The starting design was an 81-residue helical minibinder set against a DUF211 domain-containing protein from Halobacteria.

Target sequence: MAPIRRLVLDVLKPHSPSTVEFAREVAASTGVAGVNTTLLETDREVQNLRIIAEGEDIDVDEVERRIGDLGGTVHSIDEVVAGERLVEYRDQPQDWSPS

Starting binder: RSEEEAFREALPIMERIFREYAERYGVPEERLREMLSSSRFRLFNLVSVRKALAMGIEPGDPRFDEWYERDGERLFLSFLR

A model of the two together, with the target as the first chain:
């Protein structure tokens, strides 16, 4: 079974707990070596976060459970990198399109 | 069109999905109304609209309804957790 090396999550959270606490909690997940959490939007009741987790063998279920325990909701998993070799997403400029 | 306009067109779709799932899972009307009025429901759907528009999928496109039906199931189930 190929290991999960990187997750990019779109997450909704209540105003509490803070973005810092979300980052720390996700980083404590099994197989996560580092986390970047970016606040994308804030309104009166809910905040939208982009969470990037990287590691050698991320426990995706644990990451999602920890987010849920803090009152967060995973909207989508926007990027997944799996396997022994890291494959990076690169923006594809329009001029790279075959059409 | 505008994000707000697309959001208004998406809401009836999501409400239909939620009513269908509420019947299937035996969720009472009072609880359903709480779900539909929640901030989680509103912002989740707004994010879904943004992602659809970023991919060039607008209201009226058949892909728009399919996009929303898929997200609606996931959102509804998240309330039952």
């Amino acid at each position: 079974m190929a290991p999960i090396r990187r997750l990019v999550l779109d997450v909704l959270k209540p105003h509490s707990p803070s973005t810092v606490e979300f980052a720390r909690e996700v980083a404590a997940s099994t197989g996560v070596a580092g986390v970047n959490t970016t606040l994308l939007e804030t309104d009166r009741e809910v905040q939208n976060l982009r969470i990037i987790a990287e590691g050698e063998d991320i426990d995706v279920d644990e990451v999602e459970r920890r987010i849920g325990d803090l009152g967060g909701t995973v909207h989508s998993i926007d990027e997944v990198v799996a396997g022994e070799r890291l494959v990076e997403y690169r923006d594809q400029p329009q001029d790279w399109s075959p059409s | 069109r505008s994000e707000e306009e697309a959001f208004r067109e998406a809401l009836p779709i999501m409400e239909r999905i939620f009513r269908e799932y509420a019947e299937r899972y035996g969720v009472p009307e009072e609880r359903l109304r709480e779900m539909l009025s929640s901030s989680r429901f509103r912002l989740f759907n707004l994010v879904s609209v943004r992602k659809a528009l970023a991919m060039g999928i607008e209201p009226g496109d058949p892909r728009f309804d399919e996009w929303y039906e898929r997200d609606g199931e996931r959102l509804f189930l998240s309330f039952l957790r």

All structures and binding changes described here were computed, not measured.

The binder sat mainly on its third helix. Its Leu43 and Phe44 covered target Leu12, while its Phe44, Val47, Ser48 and Lys51 gathered around target His75. Salt bridges tied binder Arg50 and Lys51 to acidic residues on the target's strands. Each round mutated the parent, the best binder up to that point.

## Round 1: position 51

Predicted binding was severely impaired by mutating lysine 51 to serine. The lysine had lain against target His75 and formed salt bridges with target Asp10 and Asp78, and without it the binder could not be placed reliably. A short, neutral side chain presumably could not serve this acidic pair.

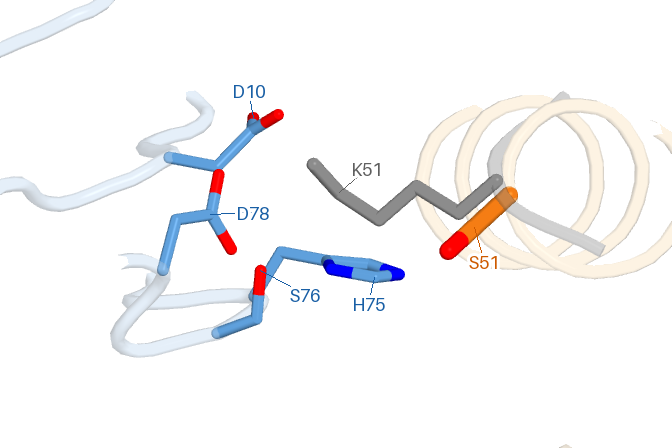
Lysine 51 to serine, overlaid on the parent's pose, with the old side chain gray, the new one orange and target Asp10, His75, Ser76 and Asp78 blue. Dashes in these pictures mark polar contacts in a single prediction; the discussion ignores those that don't recur across predictions.

## Round 2: positions 39 and 40

After serine 39 to aspartate and arginine 40 to alanine, modelled binding moved downward. Binder Ser39 had rested against target Glu45, and Arg40 had only grazed the surface. The variant's placement was uncertain, but both mutations shifted charge in the negative direction near an acidic loop, so repulsion was plausible.

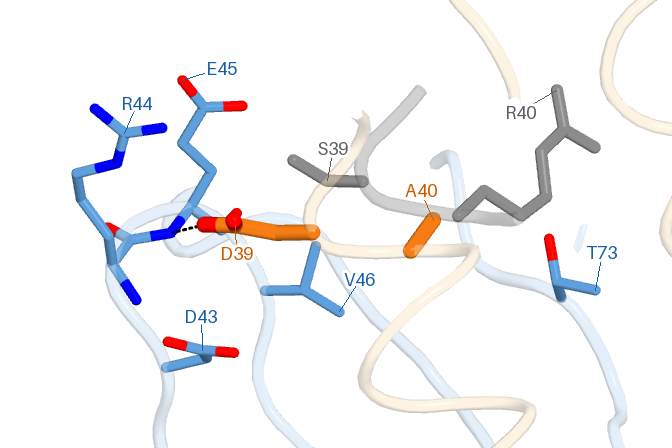
Serine 39 to aspartate and arginine 40 to alanine, near target Asp43, Glu45 and Val46.

## Round 3: position 74

The arginine 74 to tyrosine form was predicted to perform worse than the parent. From the fourth helix, the arginine had hydrogen-bonded to the backbone of target His75, which the stiffer tyrosine merely brushed. A new hydrogen bond from binder Arg40 to target Thr73 apparently did not compensate.

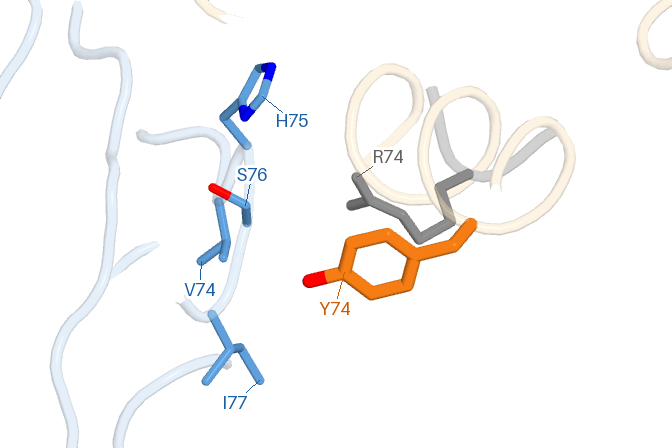
Arginine 74 to tyrosine, beside target Val74 through Ile77.

## Round 4: positions 39 and 50

Serine 39 to alanine with arginine 50 to glutamate greatly weakened predicted binding, and no dependable arrangement emerged. Binder Arg50 had paired with target Glu41, so reversing its charge probably turned attraction into repulsion, although the change beside target Glu45 may have contributed.

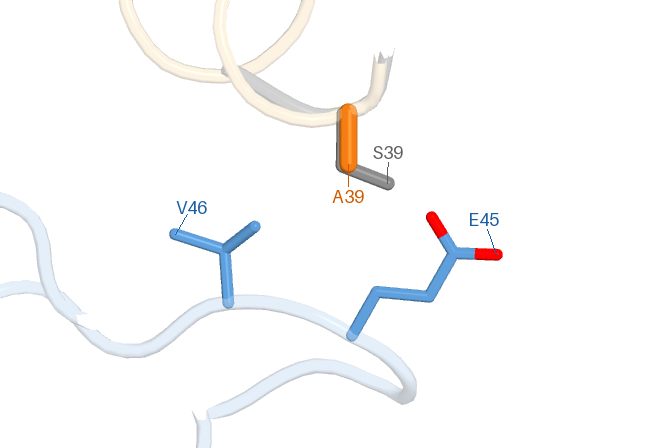
Serine 39 to alanine, overlaid on the parent's pose, with target Glu45 and Val46.

## Round 5: positions 40 and 43

Under arginine 40 to asparagine and leucine 43 to isoleucine, computed binding was badly impaired and the pose became uncertain. Binder Leu43 had nestled against target Leu12 and Val46, which Arg40 only skimmed. Branching nearer the backbone may have spoiled that fit, or asparagine may have unsettled the helix.

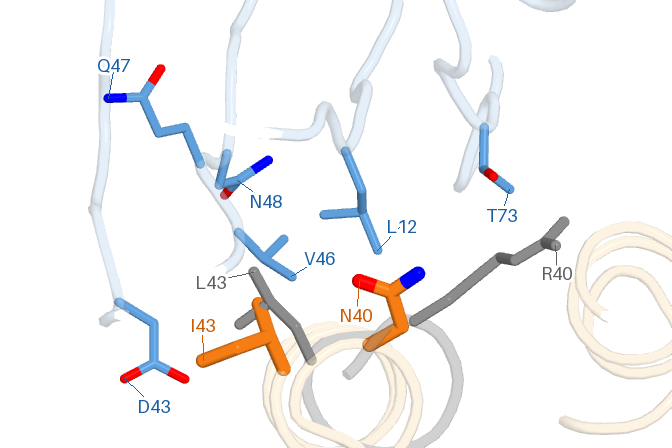
Arginine 40 to asparagine and leucine 43 to isoleucine, near target Leu12, Val46 and Thr73.

## Round 6: position 47

In the model, valine 47 to isoleucine moved binding upward. Valine had touched target His75, and isoleucine kept that contact while reaching target Leu12 and Asn48. Its extra carbon probably filled spare room without altering the branching near the backbone. This variant became the parent.

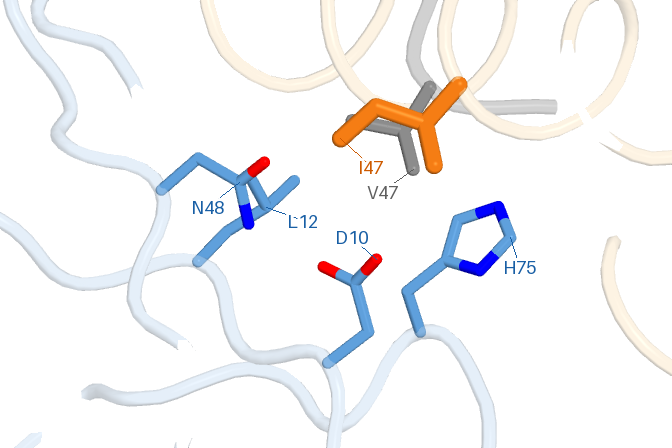
Valine 47 to isoleucine, among target Asp10, Leu12, Asn48 and His75.

## Round 7: position 48

The serine 48 to asparagine form performed far worse than the parent in prediction. Serine's hydrogen bond to target His75 gave way to one through the backbone, and binder Ser39 gained contacts with target Asp43 and Glu45. The amide may have been too bulky to stand in for a hydroxyl.

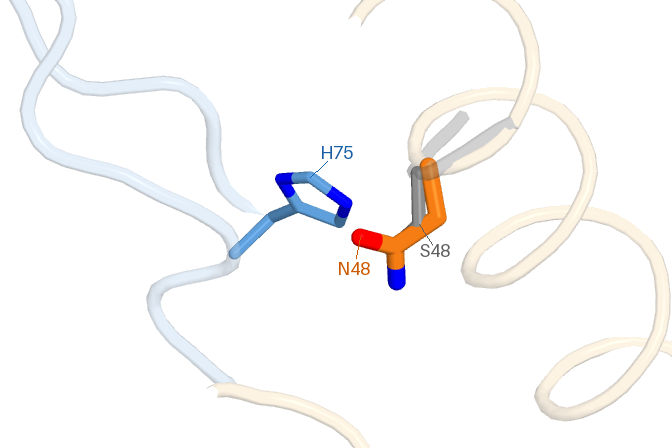
Serine 48 to asparagine, beside target His75.

## Round 8: position 48 again

Serine 48 to glutamine sharply weakened modelled binding. Glutamine still hydrogen-bonded to target His75 and added a backbone bond, so the contacts did not explain the loss. Taken together, the two amides suggested a site that preferred a small side chain.

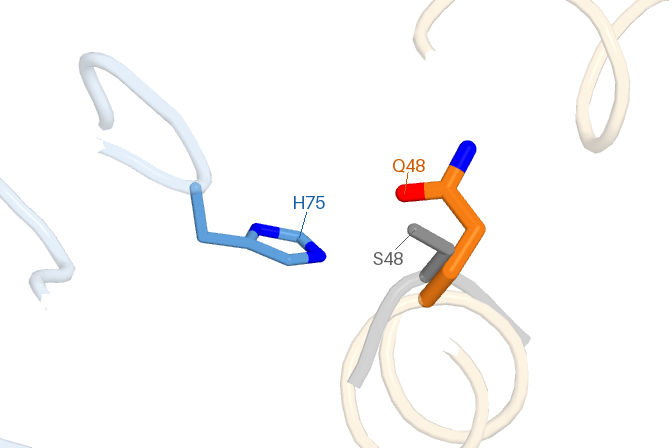
Serine 48 to glutamine, beside target His75.

## Round 9: positions 42 and 47

With arginine 42 to lysine and isoleucine 47 to leucine, predicted binding was heavily impaired. Lysine kept the salt bridge to target Asp43, and leucine still met target Leu12, Asn48 and His75. The contacts offered little explanation, though side-chain shape may have mattered even with the same partners.

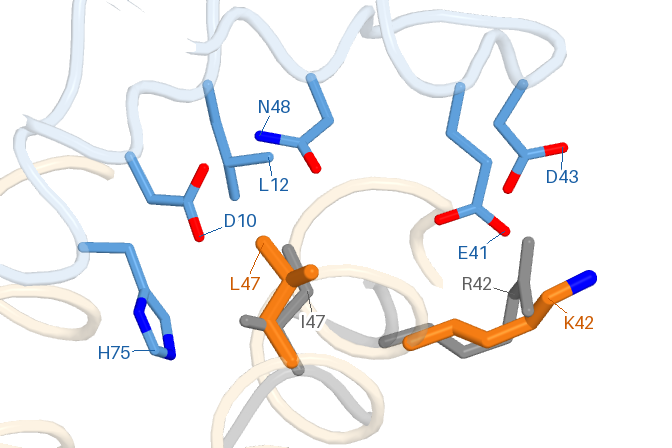
Arginine 42 to lysine and isoleucine 47 to leucine, with target Leu12, Asp43, Asn48 and His75.

## Round 10: positions 40 and 43

After arginine 40 to methionine and leucine 43 to methionine, computed binding moved neither up nor down appreciably. Binder Met40 added target Leu12 to its position's contact with Val46, and binder Met43 extended to target Glu41 and Asp43. Wider contact brought no evident benefit, and the parent was retained.

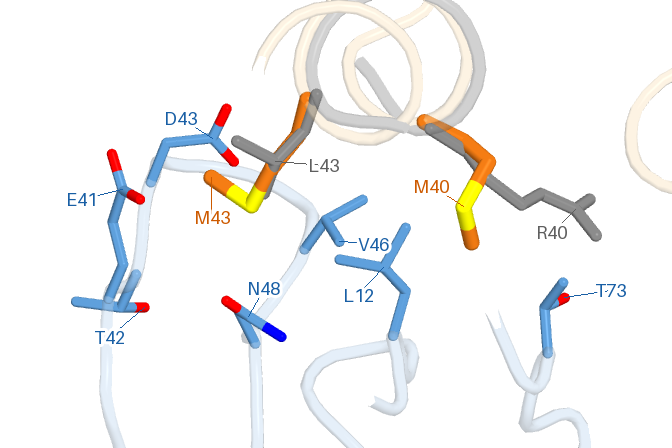
Arginine 40 and leucine 43 each to methionine, near target Leu12, Glu41, Asp43 and Val46.

## Round 11: positions 40 and 71

The form carrying arginine 40 to methionine and aspartate 71 to leucine was predicted to outperform the parent. Binder Met40 lay against target Leu12 as well as Val46, and binder Leu71 reached target His75, whereas aspartate had made no lasting contact. Binder Ser78 and Arg81 engaged target Thr73 and Gly72, respectively, although binder Phe44 lost its backbone hydrogen bond to target His75. Broader nonpolar cover probably helped, and both mutations were carried forward.

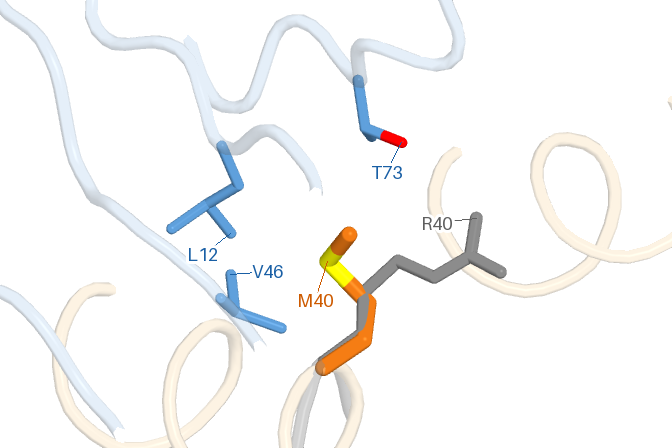
Arginine 40 to methionine, with target Leu12, Val46 and Thr73.

## Round 12: position 43

Leucine 43 to methionine left predicted binding essentially unchanged. Methionine kept leucine's contacts with target Leu12 and Glu41 and added Asp43. The site seemed to accept either nonpolar chain, and leucine stayed.

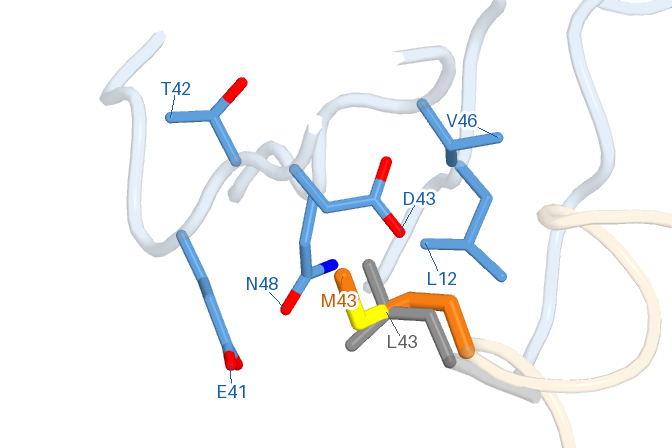
Leucine 43 to methionine, near target Leu12, Glu41 and Asp43.

## Round 13: positions 46 and 72

Under leucine 46 to arginine and glycine 72 to threonine, modelled binding was improved. Neither original residue had steadily touched the target, but binder Arg46 now formed a salt bridge with target Glu41. Elsewhere, binder Phe44 left target Thr73, and binder Arg74 lost its bond to the backbone of target His75. The new bridge was the likelier cause of the gain, though binder Thr72, still without a target partner, might have acted indirectly. Both mutations entered the parent.

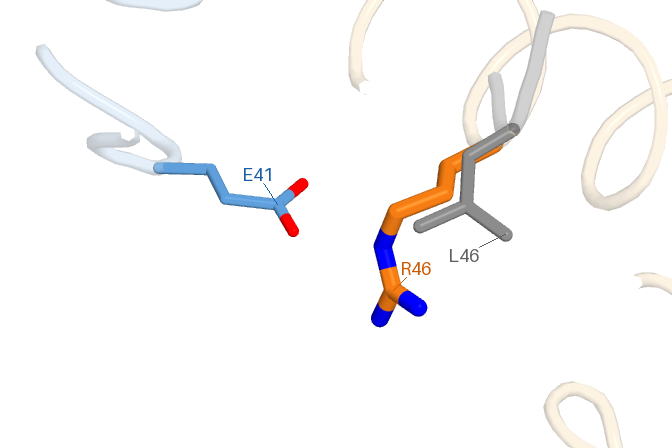
Leucine 46 to arginine, beside target Glu41.

## Round 14: positions 46 and 47

Arginine 46 to lysine with isoleucine 47 to methionine moved computed binding downward. Lysine preserved the bridge to target Glu41, but methionine traded target Leu12 and Asn48 for Asp10 while staying on His75. Exchanging a nonpolar neighbor for a charged one may have been the cost.

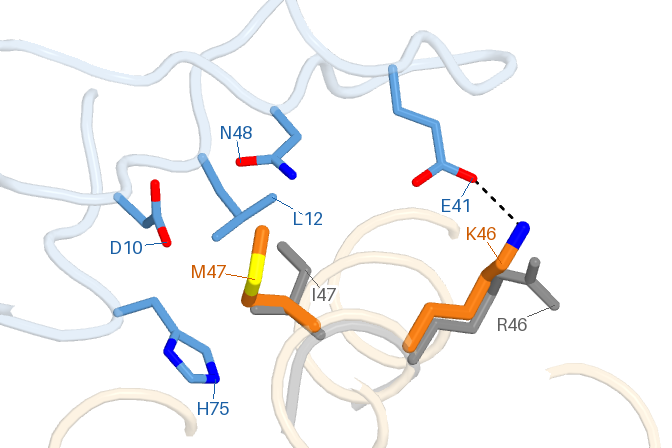
Arginine 46 to lysine and isoleucine 47 to methionine, with target Asp10, Leu12, Glu41, Asn48 and His75.

## Round 15: positions 40 and 50

The form with methionine 40 to proline and arginine 50 to asparagine fared far worse than the parent in the model. Proline touched target Glu45 and Val46 but gave up Leu12, and asparagine lost the salt bridge to target Glu41. Either loss could have been responsible, as could proline's tendency to disturb helices.

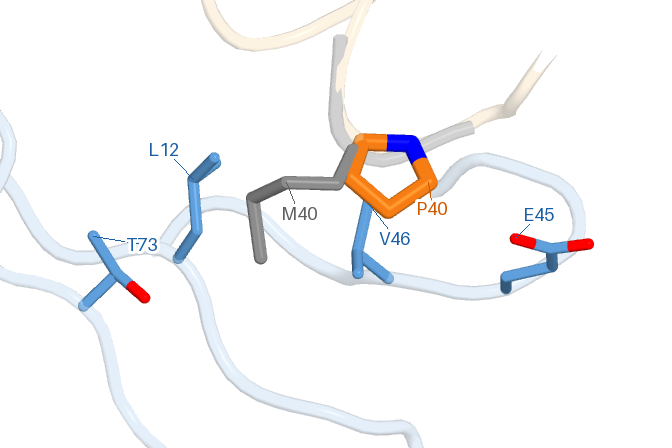
Methionine 40 to proline, near target Leu12, Glu45, Val46 and Thr73.

## Round 16: positions 40 and 44

Methionine 40 to leucine with phenylalanine 44 to histidine greatly weakened predicted binding. Leucine retained methionine's partners, whereas histidine hydrogen-bonded to target His75 but no longer covered target Leu12. The bridge from binder Arg46 to target Glu41 also vanished. A smaller, polar ring probably suited the nonpolar patch poorly, though it was not tested alone.

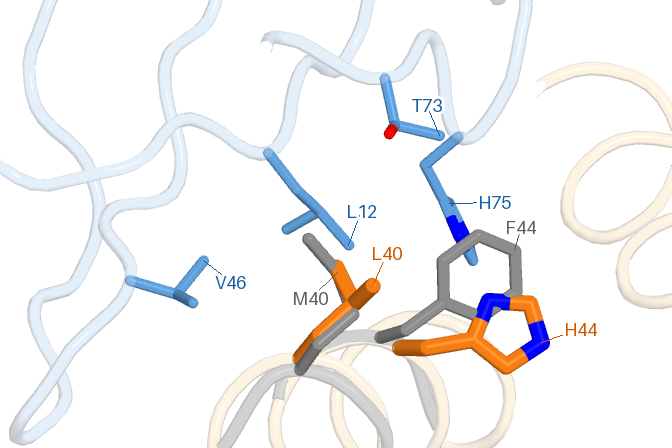
Methionine 40 to leucine and phenylalanine 44 to histidine, with target Leu12, Val46, Thr73 and His75.

## Round 17: positions 42 and 47

With arginine 42 to phenylalanine and isoleucine 47 to phenylalanine, computed binding was severely impaired, and the binder found no convincing position. The first mutation removed the charge that had paired with target Asp43. The second may have crowded the space among target Leu12, Asn48 and His75.

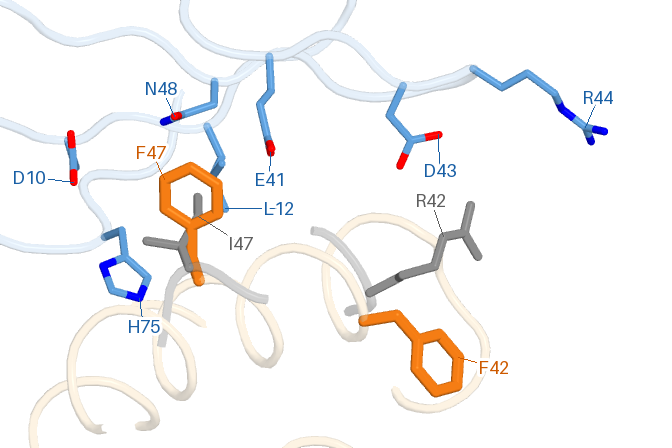
Arginine 42 and isoleucine 47 each to phenylalanine, near target Leu12, Asp43, Asn48 and His75.

## Round 18: positions 39 and 47

After serine 39 to tyrosine and isoleucine 47 to serine, modelled binding fell steeply. Tyrosine lay along target Asp43, Arg44 and Glu45 but lacked the earlier hydrogen bond to Asp43. Binder Ser47 bonded to target Asp10 while losing target Leu12 and Asn48. A new polar bond apparently could not repay the combined losses.

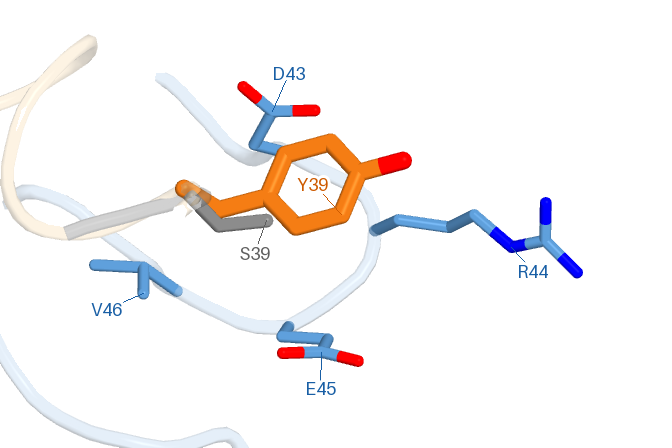
Serine 39 to tyrosine, beside target Asp43 through Val46.

## Round 19: position 42

The arginine 42 to phenylalanine form was predicted to perform worse than the parent. Arginine had bridged to target Asp43 despite lying near the like-charged target Arg44, and phenylalanine made no persistent contact. Binder Arg74 also lost contacts with target Val74 and His75. The bridge seemed worth the nearby repulsion, and the larger drop in round 17 implied that binder Phe47 had done additional harm.

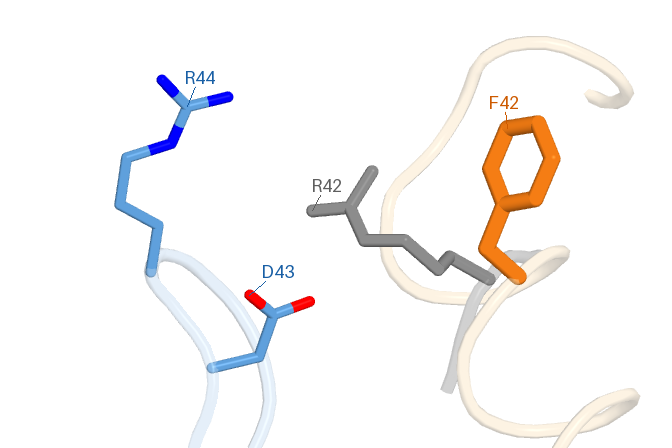
Arginine 42 to phenylalanine, with target Asp43 and Arg44.

## The resulting design

The best design was the parent established in round 13, with a confidently modelled interface and far better predicted binding than the start. It carried arginine 40 to methionine, leucine 46 to arginine, valine 47 to isoleucine, aspartate 71 to leucine and glycine 72 to threonine.

Final binder: RSEEEAFREALPIMERIFREYAERYGVPEERLREMLSSSMFRLFNRISVRKALAMGIEPGDPRFDEWYERLTERLFLSFLR

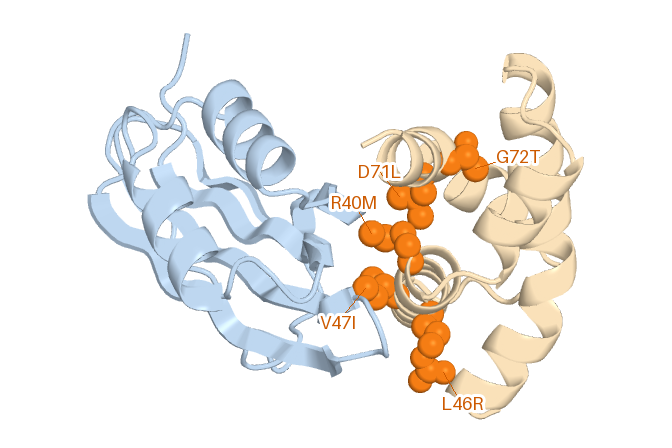
The final complex, with the target pale blue, the binder pale orange and side chains that differ from the start as orange spheres.

The predictions favored a closely fitted nonpolar center over target Leu12, Val46 and His75. On the binder, this meant isoleucine at 47, phenylalanine at 44 and leucine or methionine at 43, extended by Met40 and Leu71, which helped as a pair. Every variant that replaced Ile47 fared worse, although each carried a second mutation. Beside target His75, the model preferred a small serine at binder position 48 to either amide, and arginine at 74 to tyrosine.

Around that center, the predictions favored long, positive side chains facing the target's acids: binder Lys51 for target Asp10 and Asp78, binder Arg46 and Arg50 for target Glu41, and binder Arg42 for target Asp43. They disfavored designs that removed or reversed those charges, enlarged position 48, or put polar residues at 44 or 47, even where a new hydrogen bond formed.